# Design review: an antibody Fv against a DUF5067 domain-containing protein

Target, a DUF5067 domain-containing protein: MKYFNLFTSLVLSSFLALSSVNAAEPKAKTTQPVQQSTKTKNTQEAALSQFKKSVDIHFEERDIVVDEDNQAYVLVKYSVENKSNKSIKSLYWIAAYLYDQQMIYSQDVPLNFAQPMAPKAKITVNLRIPFNQIPEQYRTLFTHLQEPIQVYSVARNVTFADGQQINVAN

Starting Fv, with heavy (HC) and light (LC) chains each numbered sequentially: VH: EVQLVESGGGLVQPGGSLRLSCAASGFTIGRGAIHWVRQAPGKGLEWVASIQTFLGETSYADSVKGRFTISADTSKNTAYLQMNSLRAEDTAVYYCARLGGYSLRRDAPPTAYWGQGTLVTVSS VL: DIQMTQSPSSLSASVGDRVTITCRASQSIGSLLAWYQQKPGKAPKLLIYSASKLASGVPSRFSGSRSGTDFTLTISSLQPEDFATYYCQQYLSYPFTFGQGTKVEIK

Folding the sequences together gives this model.
Amino acid sequence: MKYFNLFTSLVLSSFLALSSVNAAEPKAKTTQPVQQSTKTKNTQEAALSQFKKSVDIHFEERDIVVDEDNQAYVLVKYSVENKSNKSIKSLYWIAAYLYDQQMIYSQDVPLNFAQPMAPKAKITVNLRIPFNQIPEQYRTLFTHLQEPIQVYSVARNVTFADGQQINVAN
Amino acid sequence: EVQLVESGGGLVQPGGSLRLSCAASGFTIGRGAIHWVRQAPGKGLEWVASIQTFLGETSYADSVKGRFTISADTSKNTAYLQMNSLRAEDTAVYYCARLGGYSLRRDAPPTAYWGQGTLVTVSS
Amino acid sequence: DIQMTQSPSSLSASVGDRVTITCRASQSIGSLLAWYQQKPGKAPKLLIYSASKLASGVPSRFSGSRSGTDFTLTISSLQPEDFATYYCQQYLSYPFTFGQGTKVEIK
């Protein structure tokens, strides 16, 4: 299992854009996808399905770390699995954090692998969130480690070592 | 094993000052919030102030803003409440507390700890 | 600020009675609500955290529940040692406001 530490700084405006994305539509059979908007929607659903077949991103746990400089961070652990038969060169998702059905924080997670992630490999990804990046009203909530903050992984892109990409639209 | 011990209460005239201390043992105060909660005679609980040193944050009830200052000395594992411009309505038992639902570790259940309280009487 | 409205202010009950105390938050606090028990001359004791989770060493006759912004403490069969004052407190955001309290008295 390969282990990567990636520190990500997020701009609050990008968080708002992420909150408008509802990825988990049930696949519904439509009898008449004849419009340009229905074609775009079907293409987006196909890309998401292809992404999910290729990559599994699973939130594991969160914790609080206080380092030697007395700085506190939220540590968020993910497991990432390459379910495909291709090596992955880069991966991009958005981590959305919800409490009581409200988005309280989001984080862009762009991963570029120094060595492509092998087919069927599974790695742990640890992300650090400085408390000052969390909106003030939710900082105390993140300290309650047994409160169920819901974490959703919003698929954006996977790029394979052969140059193929799966782009999941906003 | 966890203890919080308040001291520094007493009788003071209106307009006077007192400094309350909260000595903690069994945990490190720099790793979580410490609260002051007061209870006037025959009345309910009122949250007064909190300090969370690892976030660099203090908070105050509106009734005490500008008059009270919470602080901590992590080398002494002690929190303080400096109370200035005291009024008769500040007369209460003052508790130092670690309030419920708080935990810095996912493998430790949240707990609450309260000191025994220290009486502050503001009377001419 | 988040206001916590607790009711009733007092109640009288007999040993063995089912007792229900309610607390309403003025805005969403999720499940970040605690219940405390206080006996005369003593510091409060934590009963319930996270709206419904029983604190360590607290008898199972105590339970908590949430419906939206309405929270309930239930004592399923009141015991002599349960005559006390009960407080709810929200701990989502500062100020960490308390409810006004409910005094449970012997009938």
């Amino acid at each position: 299992m390969k282990y990567f530490n990636l520190f990500t700084s997020l701009v609050l405006s990008s968080f708002l854009a992420l909150s408008s994305v509802n990825a988990a539509e049930p696949k519904a059979k439509t009898t008449q996808p004849v419009q340009q908007s229905t074609k775009t929607k079907n293409t987006q659903e196909a890309a998401l399905s292809q992404f999910k077949k290729s990559v599994d991103i699973h939130f594991e746990e969160r914790d609080i770390v206080v380092d030697e400089d007395n700085q506190a961070y939220v540590l968020v652990k993910y497991s990432v699995e390459n379910k495909s038969n291709k090596s992955i060169k880069s991966l991009y998702w958005i981590a959305a954090y919800l409490y009581d059905q409200q988005m309280i924080y989001s984080q862009d997670v762009p991963l570029n692998f120094a060595q492509p992630m092998a087919p069927k490999a599974k790695i742990t990804v640890n992300l650090r969130i400085p408390f000052n990046q969390i909106p003030e009203q939710y900082r105390t909530l993140f300290t309650h480690l047994q409160e169920p903050i819901q974490v959703y992984s919003v698929a954006r892109n996977v790029t394979f070592a052969d140059g193929q990409q799966i782009n999941v639209a906003n | 094993e966890v203890q919080l011990v308040e001291s520094g209460g007493g009788l003071v005239q209106p307009g006077g000052s007192l400094r309350l201390s909260c000595a903690a043992s069994g945990f490190t105060i720099g790793r979580g919030a410490i609260h002051w909660v007061r209870q006037a005679p025959g009345k309910g609980l009122e949250w007064v102030a909190s300090i969370q040193t690892f976030l660099g944050e203090t908070s105050y009830a509106d009734s005490v803003k500008g008059r009270f200052t919470i602080s901590a000395d992590t080398s002494k594992n002690t929190a303080y409440l400096q109370m200035n411009s005291l009024r008769a309505e500040d007369t209460a038992v003052y508790y130092c507390a670690r309030l419920g639902g708080y935990s810095l570790r996912r493998d430790a259940p949240p707990t609450a700890y309260w000191g025994q309280g220290t009486l502050v009487t503001v009377s001419s | 600020d988040i206001q916590m409205t607790q009711s009733p202010s007092s109640l009288s009950a007999s040993v063995g009675d089912r007792v229900t105390i309610t607390c309403r938050a003025s805005q969403s606090i999720g499940s970040l609500l605690a219940w405390y028990q206080q006996k005369p001359g003593k510091a409060p004791k934590l009963l319930i955290y996270s709206a419904s989770k029983l604190a360590s060493g607290v008898p199972s006759r105590f339970s908590g529940s949430r419906s939206g912004t309405d929270f309930t403490l239930t004592i399923s069969s009141l015991q002599p040692e349960d005559f006390a004052t009960y407080y709810c407190q929200q701990y989502l955001s500062y100020p960490f406001t308390f409810g006004q309290g409910t005094k449970v008295e012997i009938k």

All structures and binding outcomes here are computed predictions, not measurements.

## 1. CDR-H2, CDR-H3 and CDR-L1

This candidate combines HC L55I, L104Y and P109E with LC L32F. The predicted verdict is a greatly impaired binder.

In the starting design, which remains the incumbent, HC Leu55 rests on target Phe131, HC Leu104 on target Ile64, and LC Leu32 against target Leu141, His144 and Glu147. HC Pro109 only grazes target Gln146. Three packing leucines are thus reshaped at once, and the candidate cannot be placed reliably on the target. No single change can be blamed from this comparison.

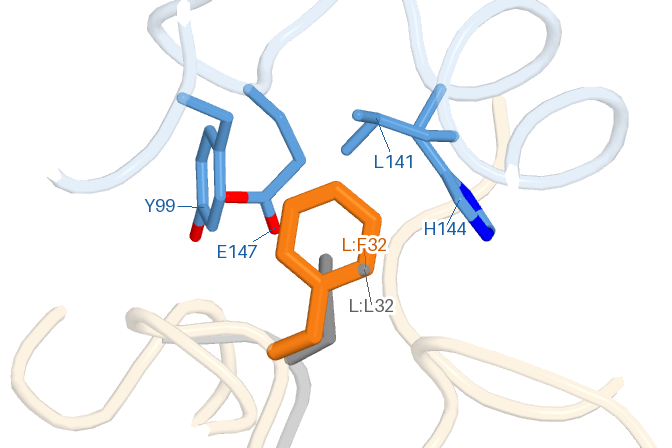
LC L32F is shown with the old side chain gray, the new one orange, and target Tyr99, Leu141, His144 and Glu147 blue. Here and below, any dashes link polar atoms that lie close in one sampled model; the text goes by what most predictions agree on, which may be fewer bonds.

## 2. Two positions in CDR-H3

With HC S103T and A108P, the Fv is predicted to bind about as strongly as the incumbent.

Threonine, like serine, only skims target Thr143 and Leu145. Proline gives up the hydrogen bond from the HC Ala108 backbone to target Gln146, and the contacts do not explain why that costs so little. Neither change is kept.

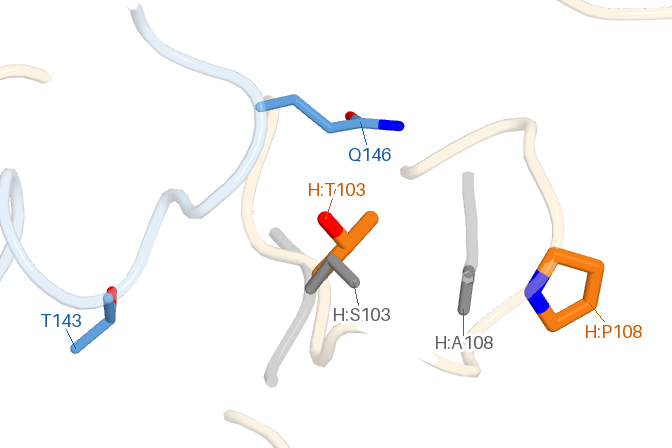
HC S103T and A108P appear with target Thr143 and Gln146.

## 3. Position 32 in CDR-L1

Taken on its own, LC L32F appears to strongly disfavor modelled binding.

LC Leu32 fits between Leu141 on a target helix and His144 and Glu147 in the following loop. With phenylalanine, no dependable binding mode emerges, perhaps because a rigid ring cannot fit where branched leucine does. This change alone could account for the first candidate's result, and leucine stays.

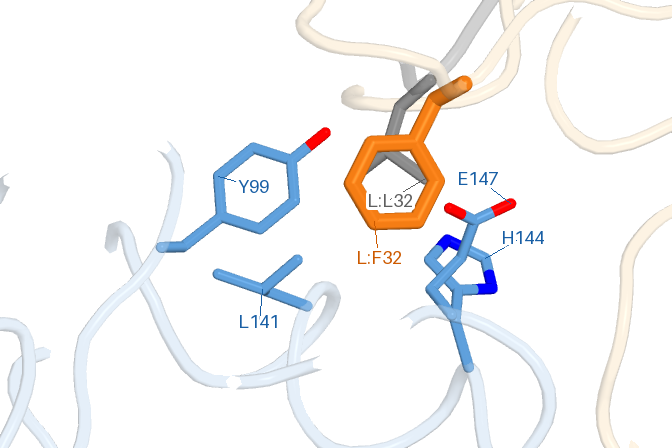
LC L32F is drawn among target Tyr99, Leu141, His144 and Glu147.

## 4. Position 91 in CDR-L3

For LC Y91F, the computed verdict is a roughly equivalent binder.

Both rings lie against target His144, which suggests that the tyrosine hydroxyl contributes little to this contact. The incumbent keeps its tyrosine.

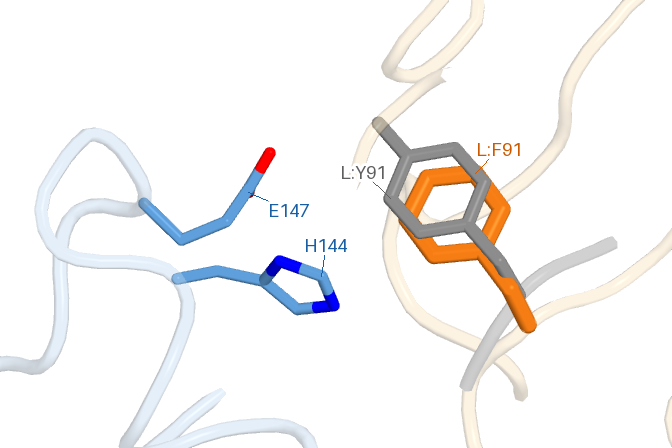
LC Y91F is shown beside target His144 and Glu147.

## 5. Position 50 in CDR-L2

The LC S50D candidate is expected to bind less strongly than the incumbent.

LC Ser50 hydrogen-bonds to target Glu147. Aspartate would replace that donor with a negative charge beside another carboxylate. Repulsion is a reasonable inference, although the candidate's structure is too uncertain to show it. The change is dropped.

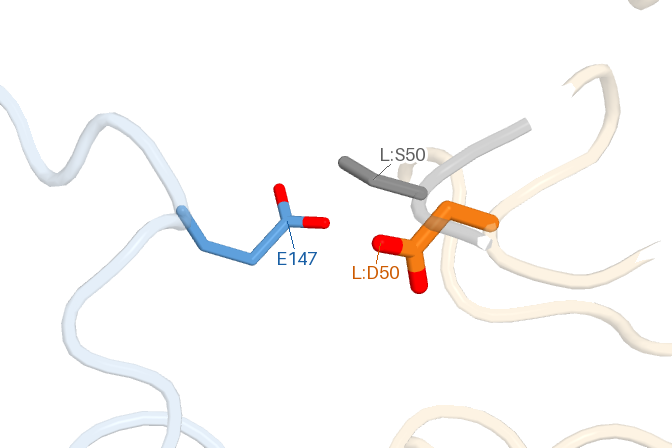
LC S50D appears with target Glu147.

## 6. Position 30 in CDR-L1

By itself, LC G30K appears to weigh heavily against predicted binding.

LC Gly30 lightly brushes target Tyr99 and Asp100, while the lysine candidate finds no convincing placement. The loop may need glycine's small size or backbone freedom to let LC Ser28 and Ser31 hydrogen-bond to those target residues. Glycine is retained.

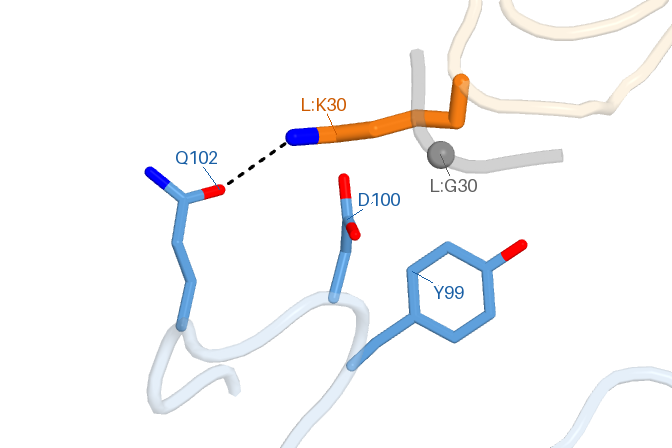
LC G30K is drawn with target Tyr99, Asp100 and Gln102.

## 7. CDR-H2, CDR-H3, CDR-L1 and CDR-L3

Here HC F54G and P110L join LC L32G and L92F. The predicted verdict is a severely impaired binder, and the incumbent stands.

The glycines remove the packing of HC Phe54 on target Ala72 and of LC Leu32 around target His144. In the incumbent, HC Pro110 meets target Gln146, and LC Leu92 just reaches the target helix. No reliable complex is modelled. Lost packing is a plausible cause, but the four effects cannot be separated.

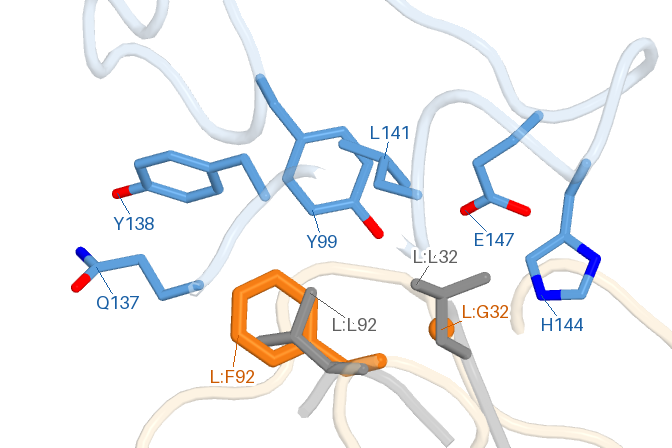
LC L32G and L92F are shown with target Tyr99, Gln137, Tyr138, Leu141, His144 and Glu147.

## 8. Position 54 in CDR-H2

The HC F54L candidate is predicted to bind more strongly than the incumbent, and replaces it.

Leucine preserves the contact with Ala72 on a target strand. Elsewhere, HC Leu104 gains packing against target Thr143, and HC Arg106 gains a hydrogen bond to the backbone of target Arg62. A smaller side chain that is still hydrophobic may let the heavy chain seat more comfortably.

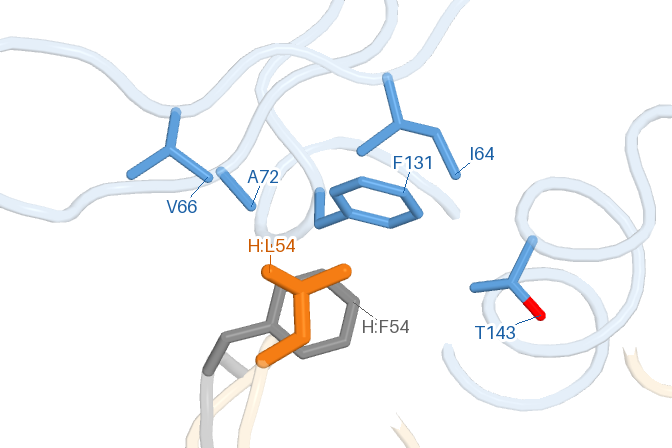
HC F54L appears with target Ile64, Val66, Ala72, Phe131 and Thr143.

## 9. CDR-H3, CDR-L1, CDR-L3 and the LC framework

Taken together, HC S103F and LC S31T, Y49R and S93T appear to disfavor computed binding. None is carried forward.

In the incumbent, HC Ser103 shares a backbone-to-backbone hydrogen bond with target Leu145. Phenylalanine loses it and makes only glancing contacts. LC Thr31 adds hydrogen bonds to target Tyr99 and Glu147, while LC positions 49 and 93 stay peripheral. HC Leu54 picks up target Val66, and HC Leu104 shifts from target Thr143 to Ile64. The lost backbone bond may outweigh these gains, but the contacts do not settle it.

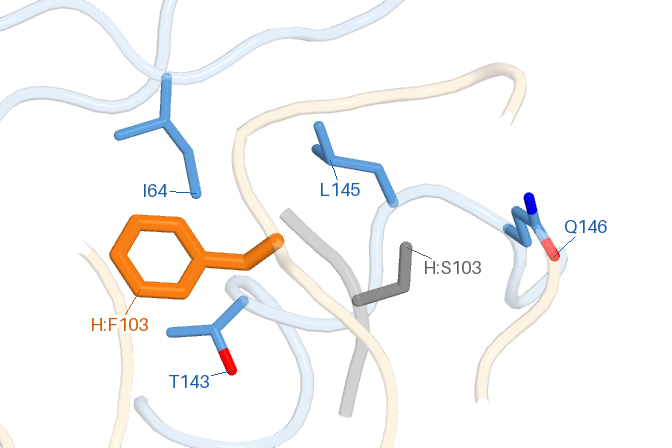
HC S103F is drawn with target Ile64, Thr143, Leu145 and Gln146.

## 10. CDR-H3, CDR-L1 and CDR-L3

This candidate carries HC Y102R with LC I29V, Y91P and Y94R. The modelled verdict is a much poorer binder, so the set is discarded.

HC Arg102 and LC Pro91 still touch target His144, the proline adding a backbone hydrogen bond, and LC Val29 stays marginal. LC Arg94 gains a salt bridge to target Glu136, while HC Arg106 loses its bond to target Arg62. These contacts do not readily explain so large a drop. One possibility is that target His144 prefers the two aromatic neighbors it has lost.

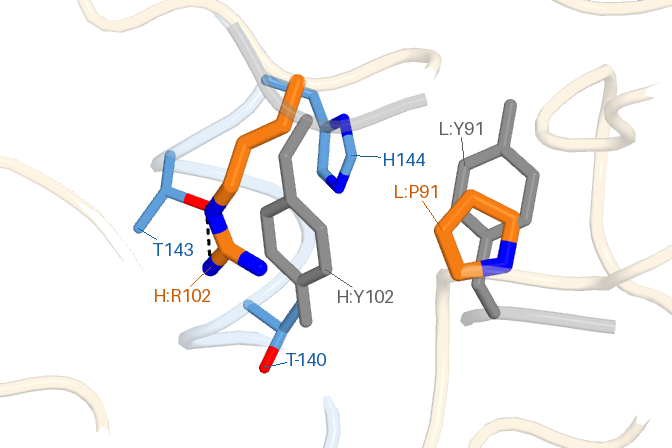
HC Y102R and LC Y91P are shown with target Thr140, Thr143 and His144.

## 11. CDR-H3 and CDR-L1

With HC P110Y and LC L32N, predicted binding is far weaker than the incumbent's, and neither change survives.

HC Pro110 now makes only slight contact with target Gln146, whereas LC Leu32 nestles among target Tyr99, Leu141, His144 and Glu147. The candidate has no trustworthy bound structure. Polar asparagine probably replaces leucine's packing poorly, though the new tyrosine may also contribute.

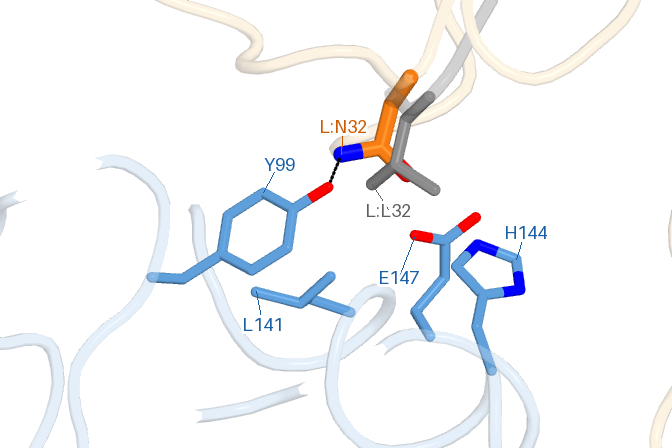
LC L32N appears among target Tyr99, Leu141, His144 and Glu147.

## 12. CDR-H3, CDR-L2 and CDR-L3

As a group, HC S103G and LC K53Y, Y91W and S93R appear to sharply reduce predicted binding. The incumbent is unchanged.

LC Lys53 and Ser93 scarcely reach target Gln146 and Gln137, respectively, so suspicion falls on the other sites. Tryptophan may crowd target His144, where tyrosine and phenylalanine both fit, and glycine may loosen the backbone that bonds to target Leu145. Without a dependable model of the complex, both ideas are conjecture.

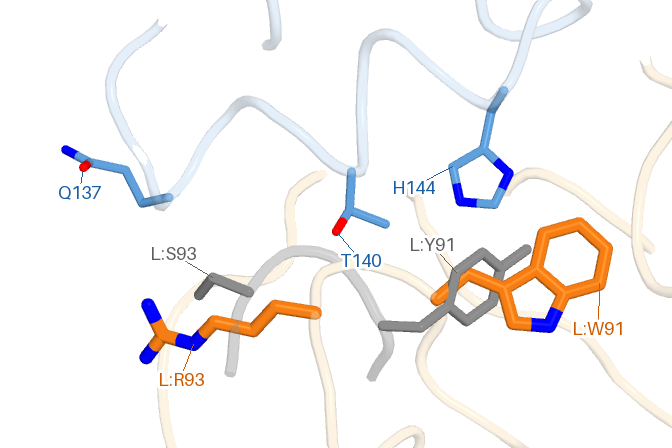
LC Y91W and S93R are drawn with target Gln137, Thr140 and His144.

## 13. CDR-H2 and all three LC CDRs

HC G56N comes with LC I29L, S50R and L92F. The predicted verdict is an improved binder, and all four changes enter the incumbent.

LC Arg50 turns serine's hydrogen bond with target Glu147 into a salt bridge, and also lies along target Gln146 and bonds to its backbone. This fits the charge argument raised by LC S50D. LC Phe92 packs against target Tyr99 and Tyr138, where leucine hardly engaged the surface. HC Asn56 has no stable contact, and LC Leu29 remains marginal. Elsewhere, LC Phe96 gains target Thr140, while HC Leu104 loses target Thr143. The new arginine and phenylalanine are the likeliest contributors, but neither is tested alone.

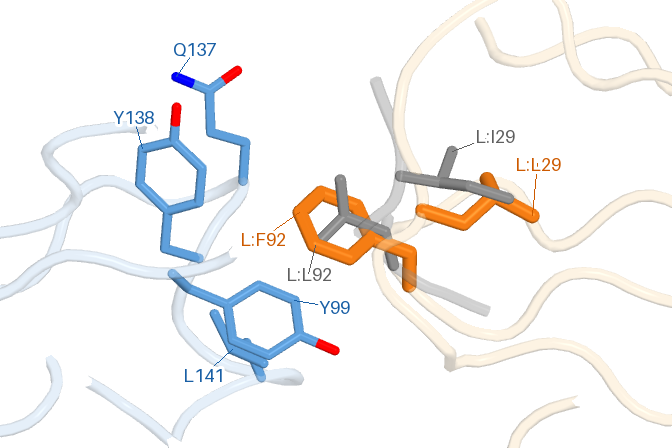
LC L92F and I29L are shown with target Tyr99, Gln137, Tyr138 and Leu141.

## 14. CDR-H2 and CDR-H3

The candidate with HC Q52D and P110L is expected to bind more strongly than the incumbent, and takes its place.

Neither new side chain holds a steady contact with the target, and the proline's faint touch on target Gln146 disappears. However, HC Leu55 gains packing against target Arg139 and Thr143. The benefit may be indirect, through loop positioning, and cannot be assigned to either change.

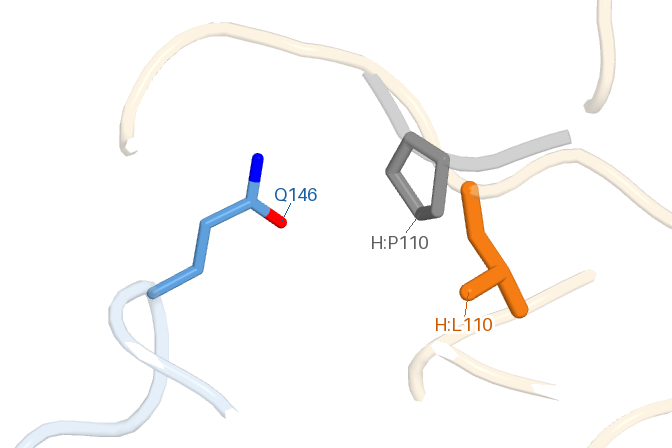
HC P110L appears with target Gln146.

## The resulting design and what the target favors

The best design carries HC Q52D, F54L, G56N and P110L with LC I29L, S50R and L92F. It is predicted to bind far better than the start, with a confidently modelled interface.

Its sequence: VH: EVQLVESGGGLVQPGGSLRLSCAASGFTIGRGAIHWVRQAPGKGLEWVASIDTLLNETSYADSVKGRFTISADTSKNTAYLQMNSLRAEDTAVYYCARLGGYSLRRDAPLTAYWGQGTLVTVSS VL: DIQMTQSPSSLSASVGDRVTITCRASQSLGSLLAWYQQKPGKAPKLLIYRASKLASGVPSRFSGSRSGTDFTLTISSLQPEDFATYYCQQYFSYPFTFGQGTKVEIK

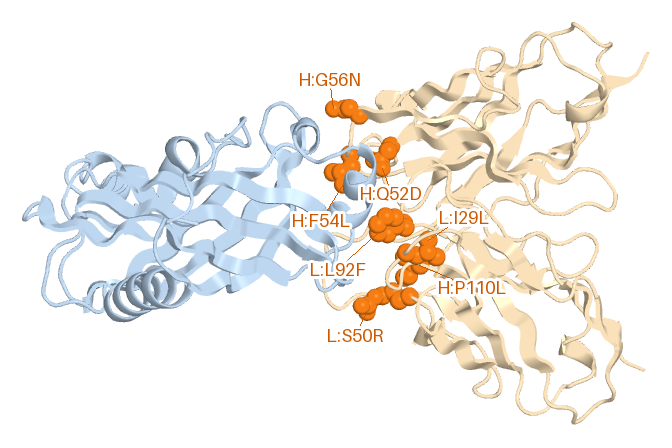
The whole complex shows the target in pale blue, the Fv in pale orange, and side chains that differ from the start as orange spheres.

Around the target loop from His144 to Glu147, the predictions favor leucine at LC 32 and a positive charge at LC 50. Target His144 appears to suit tyrosine or phenylalanine at LC 91, and keeping HC Tyr102 is prudent. An aromatic ring at LC 92 can reach target Tyr99, Tyr138 and Leu141. Support for LC Arg50, LC Phe92 and HC Tyr102 comes from combined changes only.

On the heavy chain, the favored design uses leucines at 54, 55 and 104 to cover target Ala72, Phe131, Thr143 and Ile64. Salt bridges pair HC Glu57 with target Arg139, HC Arg106 with target Glu61, and LC Arg66 with target Asp100. These look worth preserving, although none is varied.

The predictions argue most directly against phenylalanine at LC 32, lysine in place of LC Gly30, and aspartate at LC 50. Combined changes also suggest caution about small or polar residues at LC 32, proline or tryptophan at LC 91, and disturbing the backbone at HC 103.